A nanobody against the glycine cleavage system H protein

A glutamate sits on a strand in the middle of this site, with a phenylalanine nearby and more acidic side chains around it. It belongs to the lipoyl-binding domain of the glycine cleavage system H protein from Synechococcus sp. All structures and outcomes here came from computation, and none was checked at the bench.

The target: IAVIGISAYAIDQLGDIVFLELPEVGSTIAIGASFGTVESVKAVEEVYAPVTGEIIERNEAALEAPEILNSDPYEQGWLLKVQ

The starting nanobody: QVQLVESGGGLVQAEGSLRLSCLVSGDVPNVVSLGWYRQAPGKQREFVARIKKDGIIEYADSVRGRFTISKDNSKKTLYLQMGSLQPEDTAVYYCRLLGSALYWGQGTQVTVSS

Structure prediction before any mutation:
Amino acid sequence: IAVIGISAYAIDQLGDIVFLELPEVGSTIAIGASFGTVESVKAVEEVYAPVTGEIIERNEAALEAPEILNSDPYEQGWLLKVQ
Amino acid sequence: QVQLVESGGGLVQAEGSLRLSCLVSGDVPNVVSLGWYRQAPGKQREFVARIKKDGIIEYADSVRGRFTISKDNSKKTLYLQMGSLQPEDTAVYYCRLLGSALYWGQGTQVTVSS
């Protein structure tokens, strides 16, 4: 199981995060391909898959309230778990 | 293969209107959202509008009240009706689809003259 996330540094560079979008559980992501976006007030950044695998879990708290990525990046900086 | 093709851009005077279209070809299961983004010269790409799979529609504050996003599933087409256009709306407009992967169109230029 691989945990895919966004670093505290990247979160800090984006500023206030207002939107996060990820594929559904059960989808397959492919190494090197963009699988979603992290959006702040003035910037949209793509997130890229470091591995190929099936999504088994998403950070649903972050999807519902993206600002937790800013407030708790070490606990909430993960996005997907894939196998 | 999934492809997104934008059309409808062009040159328009301030306070004018344009309608953008995005044709989605290919089958994409589990679509999470469809949307429009834009990028002005020298600026980062920014969100404009999206329709999520649950039917919720979102707009950037800068376009709320002026732009309307819609889709026609039978034609596999996403639309952006842009009204009250201002020079600040000048940008390349991109169609975006998120499913199991992220897809972008090649963009269509919108230029608003004063």

Residues are numbered sequentially along each chain, not by an antibody scheme. That glutamate, the target's E21, began in contact with the binder's V32, S33, R96 and L98. A script chose the mutations, always applying them to the binder that was the current lead.

Round 1 made A101E+L102S in CDR3. A101 had grazed the target's S34, while L102 formed a backbone hydrogen bond with S34 and packed against it and E46. The pair came out far behind in the prediction, with no reliable pose. Lost packing or added negative charge near an acidic surface could have been responsible.

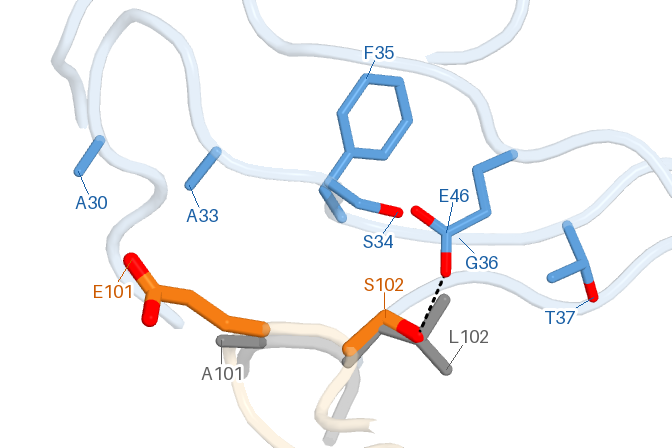
A101E+L102S near the target's S34 and E46, with old side chains gray, new ones orange and target residues blue. Here and below, any dashes link polar atoms that lie close in one sampled model; the text goes by what most predictions agree on, which may be fewer bonds.

Round 2 tried L98F, at a CDR3 leucine resting on the target's E21 and L22. It was predicted to bind much worse and could not be placed with confidence. A rigid ring may have fitted poorly in the leucine's space.

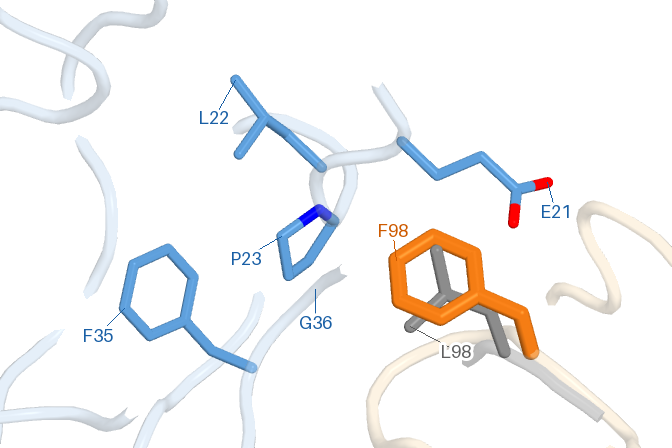
L98F beside the target's E21, L22 and P23.

In round 3, R96M replaced the CDR3 arginine that formed a salt bridge with the target's E21 and a hydrogen bond with T37. The predicted loss was large, and the pose uncertain. Methionine has length but lacks charge and a side-chain hydrogen bond donor, which probably mattered.

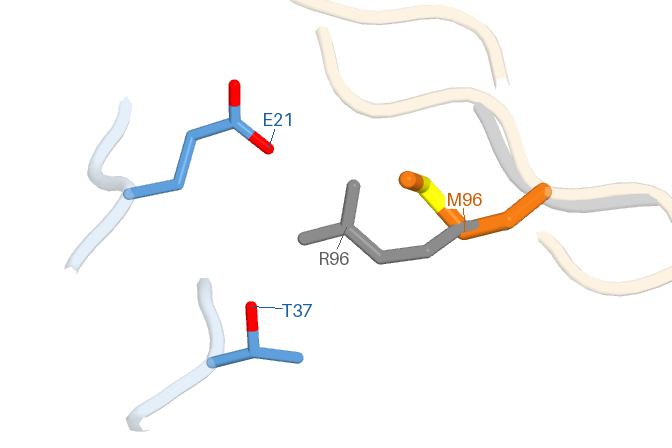
R96M overlaid on the earlier pose, with the target's E21 and T37.

Round 4 combined K52R+E58D in CDR2, where K52 had brushed the target's E21 and E58 its F19. The variant scored about level with the current lead and was not kept. R52 packed on F19, and D58 still only grazed it. The binder's R50 gained a salt bridge to E21 and its Q44 met the target's A43, but V32 lost its packing on E21, so the changes may have cancelled.

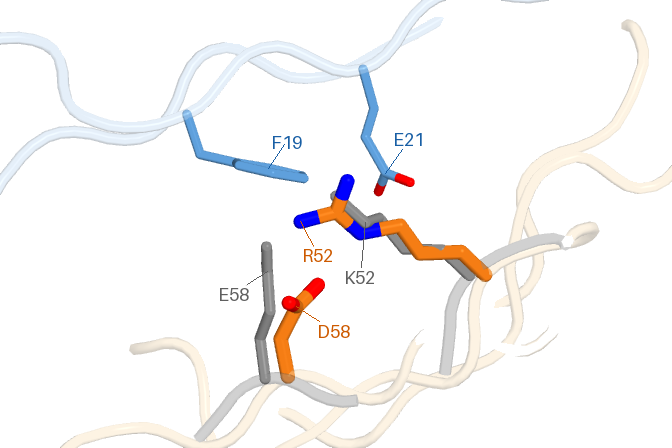
K52R+E58D near the target's F19 and E21.

Round 5 brought S33A+L98V. S33, in CDR1, had hydrogen-bonded to the target's E21, and L98 lay against E21 and L22. The design scored far below the current lead and had no dependable pose. Valine may have been too short, though the two effects could not be separated.

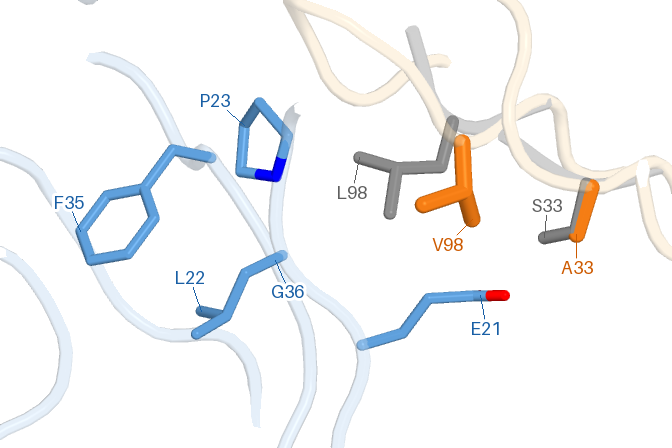
S33A+L98V overlaid on the earlier pose, near the target's E21 and L22.

Round 6, L98Y+L102V, changed both the leucine on the target's E21 and L22 and the one on S34 and E46. A large predicted loss followed, without a trustworthy complex. Tyrosine may have shared phenylalanine's trouble at 98, but valine could also have contributed.

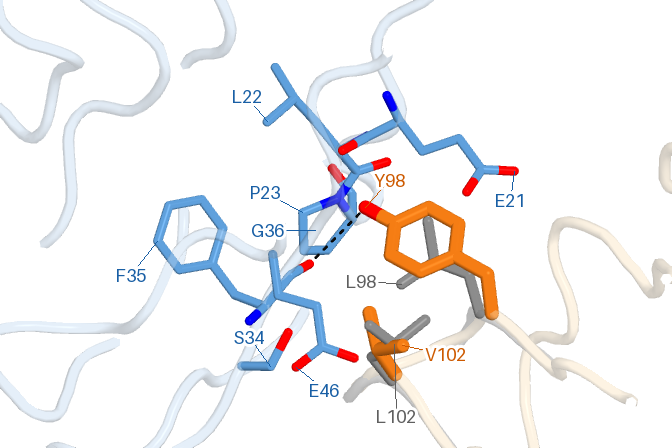
L98Y+L102V with the target's E21, L22, S34 and E46.

Round 7 paired R96Q+G99L, replacing the arginine bound to the target's E21 and T37 and a CDR3 glycine that skimmed P23. It came out far behind in the prediction, its placement unresolved. Glutamine cannot form a salt bridge, and leucine may have constrained the loop.

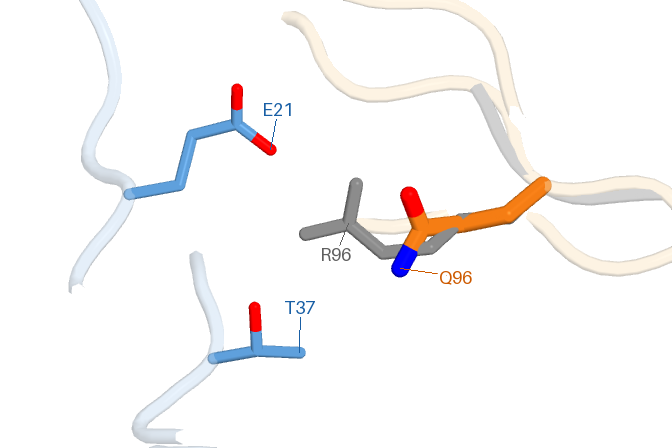
R96Q overlaid on the earlier pose, beside the target's E21 and T37.

Round 8 made R96K+A101T, again changing the partner of the target's E21 and T37, along with the alanine that grazed S34. This design was predicted to bind much better and became the current lead. K96 kept the arginine's contacts and added a salt bridge to E39, while T101 only brushed A33 and S34. The binder's L102 also settled onto the target's T37, and its Q44 onto A43. Lysine's compact charged tip plausibly fitted between the glutamates, although neither mutation was tested alone.

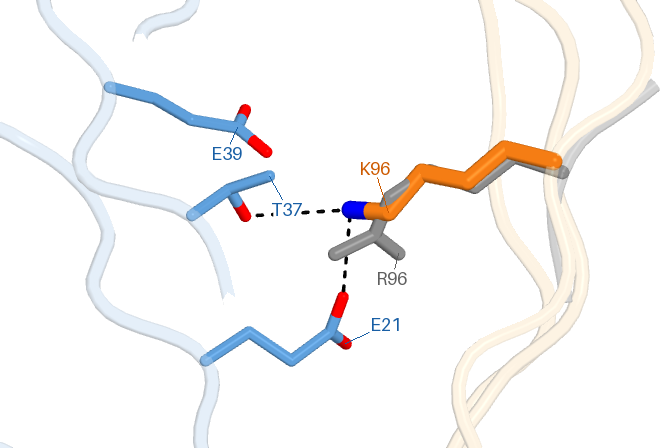
R96K among the target's E21, T37 and E39.

Round 9 tested G99Y, at the glycine just touching the target's P23. It scored below the current lead. Tyrosine made no closer contact, and the binder's V32 lost its packing on E21, suggesting that the ring disturbed the fit for no return.

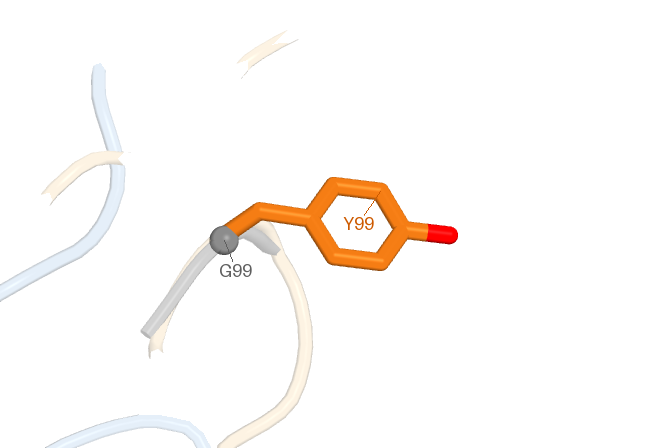
G99Y, with no target residue close enough to be drawn.

Round 10 was L102F. The leucine now packed on the target's S34, T37 and E46, besides making its backbone bond to S34. The prediction put the variant far behind and gave no convincing pose. The ring may have been too bulky to let the backbones pair.

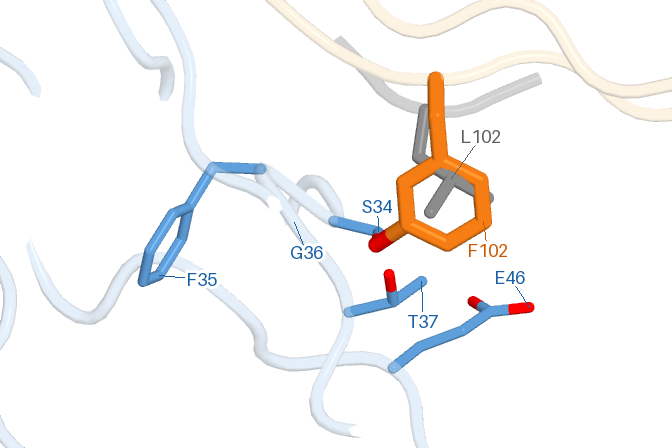
L102F beside the target's S34, T37 and E46.

In round 11, K96R+L102V changed the lysine linking the target's E21, T37 and E39, and the leucine on S34, T37 and E46. The result was a large predicted loss. Arginine held E21 and T37 but lost the E39 bridge. Valine kept the backbone bond and packed on S34 and G36, giving up T37 and E46. Either change could have been costly.

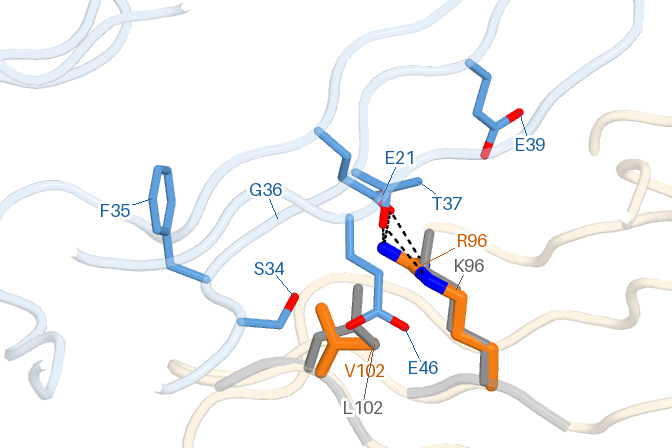
K96R+L102V with the target's E21, S34, G36, T37, E39 and E46.

Round 12 introduced L98E where leucine lay on the target's E21 and L22. It was predicted to bind far worse, with no settled pose. A carboxylate here would probably repel E21 as well as sacrifice nonpolar packing.

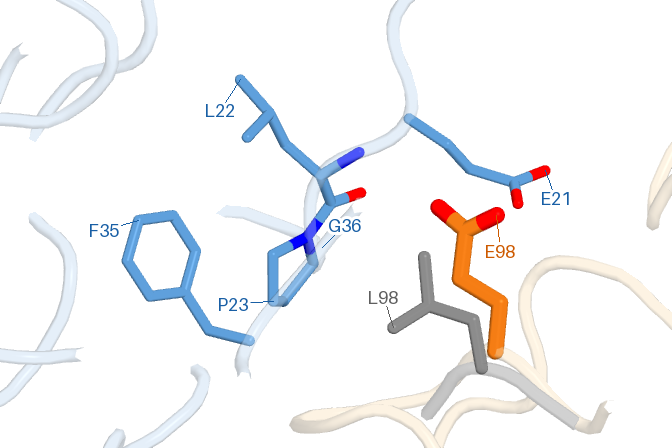
L98E overlaid on the earlier pose, next to the target's E21 and L22.

Round 13 moved to CDR2 with R50I. The arginine had packed on the target's F19 and formed a salt bridge with E39. The variant scored far below the current lead. Isoleucine only grazed F19 and E21, the binder's V32 stopped packing on E21, and K96 lost its hydrogen bond to T37. Arginine's reach and charge apparently supported neighbouring contacts too.

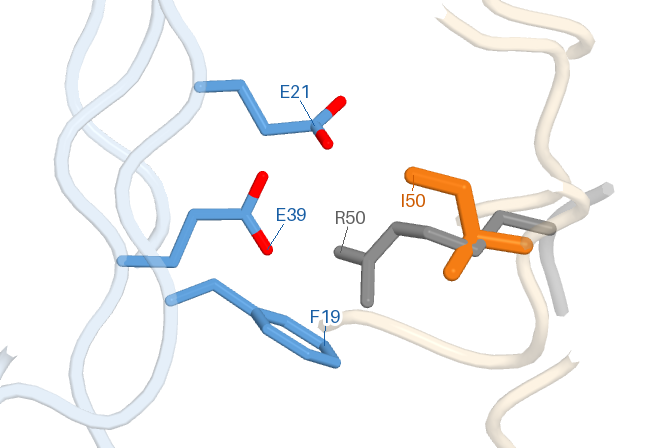
R50I near the target's F19, E21 and E39.

Round 14 made S33G, removing the serine side chain from a position that hydrogen-bonded to the target's E21. It came out ahead in the prediction and became the current lead. Glycine hardly touched E21, but the binder's V32 gained packing on P23, K96 on T37 and L98 on G36. The extra room seemed to allow a closer fit worth more than the hydrogen bond.

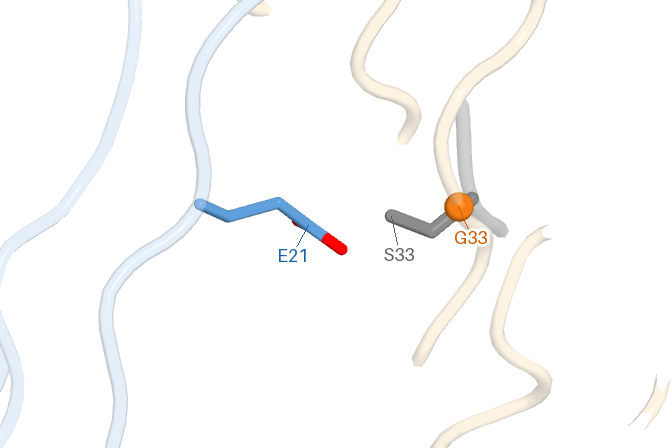
S33G beside the target's E21.

Round 15 tried L98G, with the leucine now covering the target's E21, L22 and G36. Predicted binding was much worse. Glycine kept only a faint touch on E21, and although the binder's V32 reached E24, K96 lost its packing on T37. This deletion likely left a hollow where packing was needed.

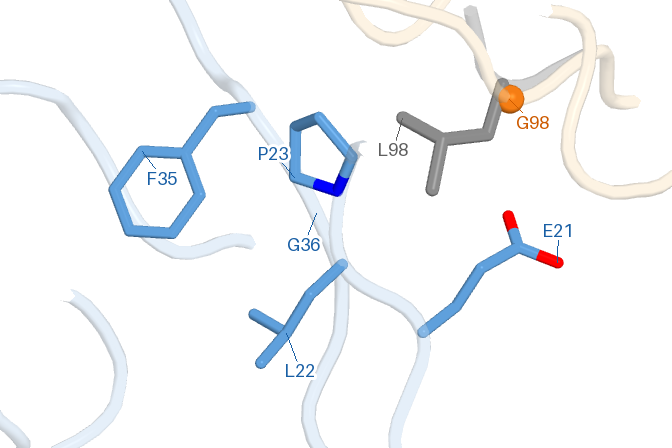
L98G with the target's E21, L22 and G36.

Round 16 put R50Q at the arginine spanning the target's F19 and E39. It fell far behind in the prediction, and no pose was credible. Glutamine is polar, but presumably could not replace a longer, charged side chain.

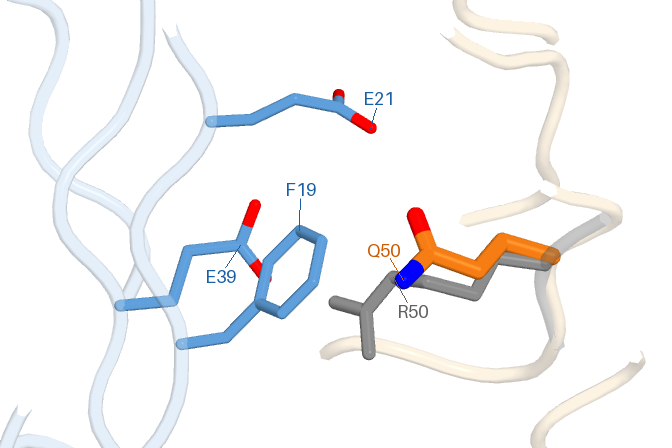
R50Q overlaid on the earlier pose, near the target's F19 and E39.

Round 17 joined N30T+S100F. N30, in CDR1, had grazed the target's S27, while S100, in CDR3, lightly touched P23, S27, T28, I29, S34 and F35. The pair scored far below the current lead and could not be reliably positioned. With so many neighbours, position 100 may have lacked room for a ring, though N30T could share the blame.

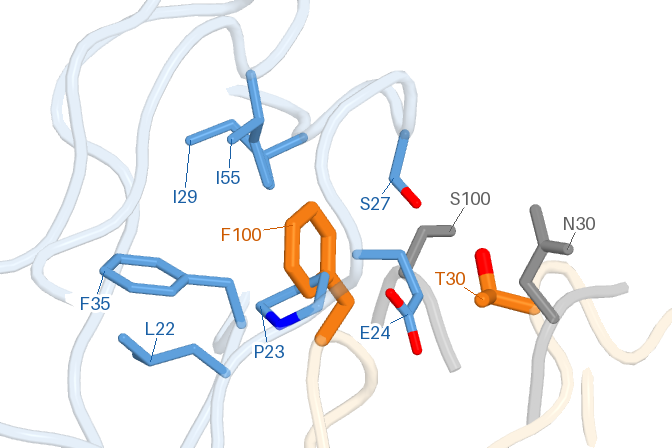
N30T+S100F overlaid on the earlier pose, near the target's P23, S27, I29 and F35.

Round 18 tested R50F at the arginine contacting the target's F19 and E39. The predicted loss was large, and the binding mode unclear. A ring might in principle stack on F19, but offers no charge to E39.

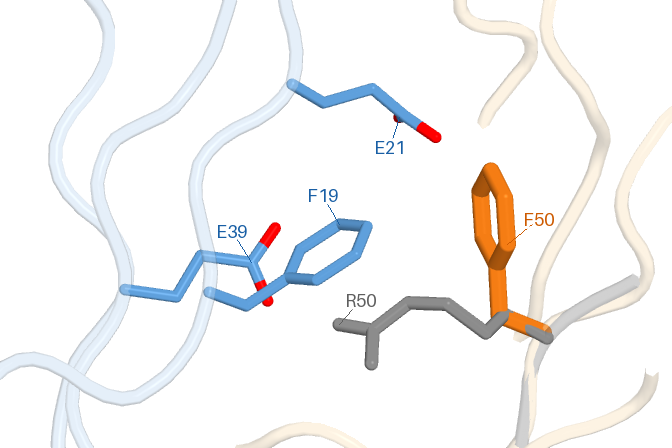
R50F overlaid on the earlier pose, with the target's F19 and E39.

Round 19 combined R50N+S100R, changing that same partner of the target's F19 and E39 and the serine near P23, S34 and F35. It was predicted to bind much worse and yielded no firm pose. Asparagine could not supply the salt bridge, and arginine may have crowded position 100.

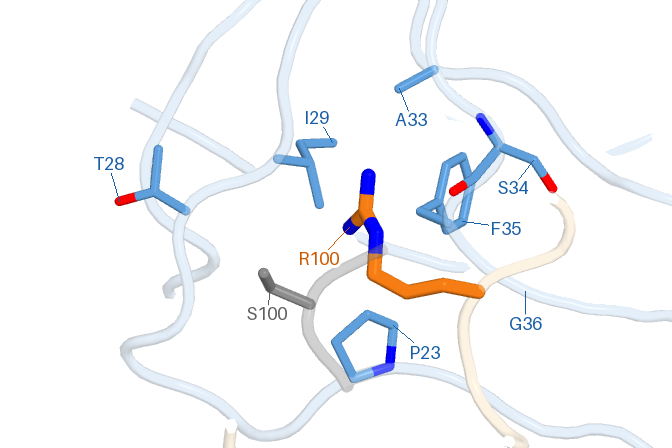
S100R overlaid on the earlier pose, near the target's P23, I29, S34 and F35.

The best design was the one from round 14, carrying S33G+R96K+A101T. It came out far ahead of the start in the prediction, with a confidently modelled interface.

Its sequence: QVQLVESGGGLVQAEGSLRLSCLVSGDVPNVVGLGWYRQAPGKQREFVARIKKDGIIEYADSVRGRFTISKDNSKKTLYLQMGSLQPEDTAVYYCKLLGSTLYWGQGTQVTVSS

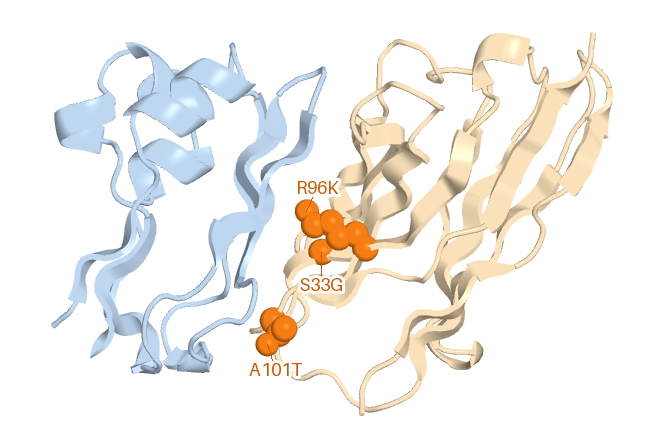
The final complex, with the target pale blue, the binder pale orange and side chains that differ from the start as orange spheres.

For this target, the predictions favored positive charge placed against the glutamates: lysine at binder position 96, reaching both E21 and E39, and arginine at 50, spanning F19 and E39. They favored leucine at 98, over the target's E21, L22 and G36, and at 102, on S34, T37 and E46. Glycine at 33 was preferred to serine, apparently letting its neighbours pack closer.

Other contacts were present but never varied. The binder's V32 packed on E21 and P23, and K53 formed a salt bridge with E24. In the framework, Y37 and W104 hydrogen-bonded to the target's E39 and E46, and R45 paired backbones with V44.

The predictions argued against neutral residues at binder positions 50 and 96, any of the tested replacements for the two leucines, and bulk at 99. Large side chains at 100 also looked unfavorable, though they were only tried alongside other mutations.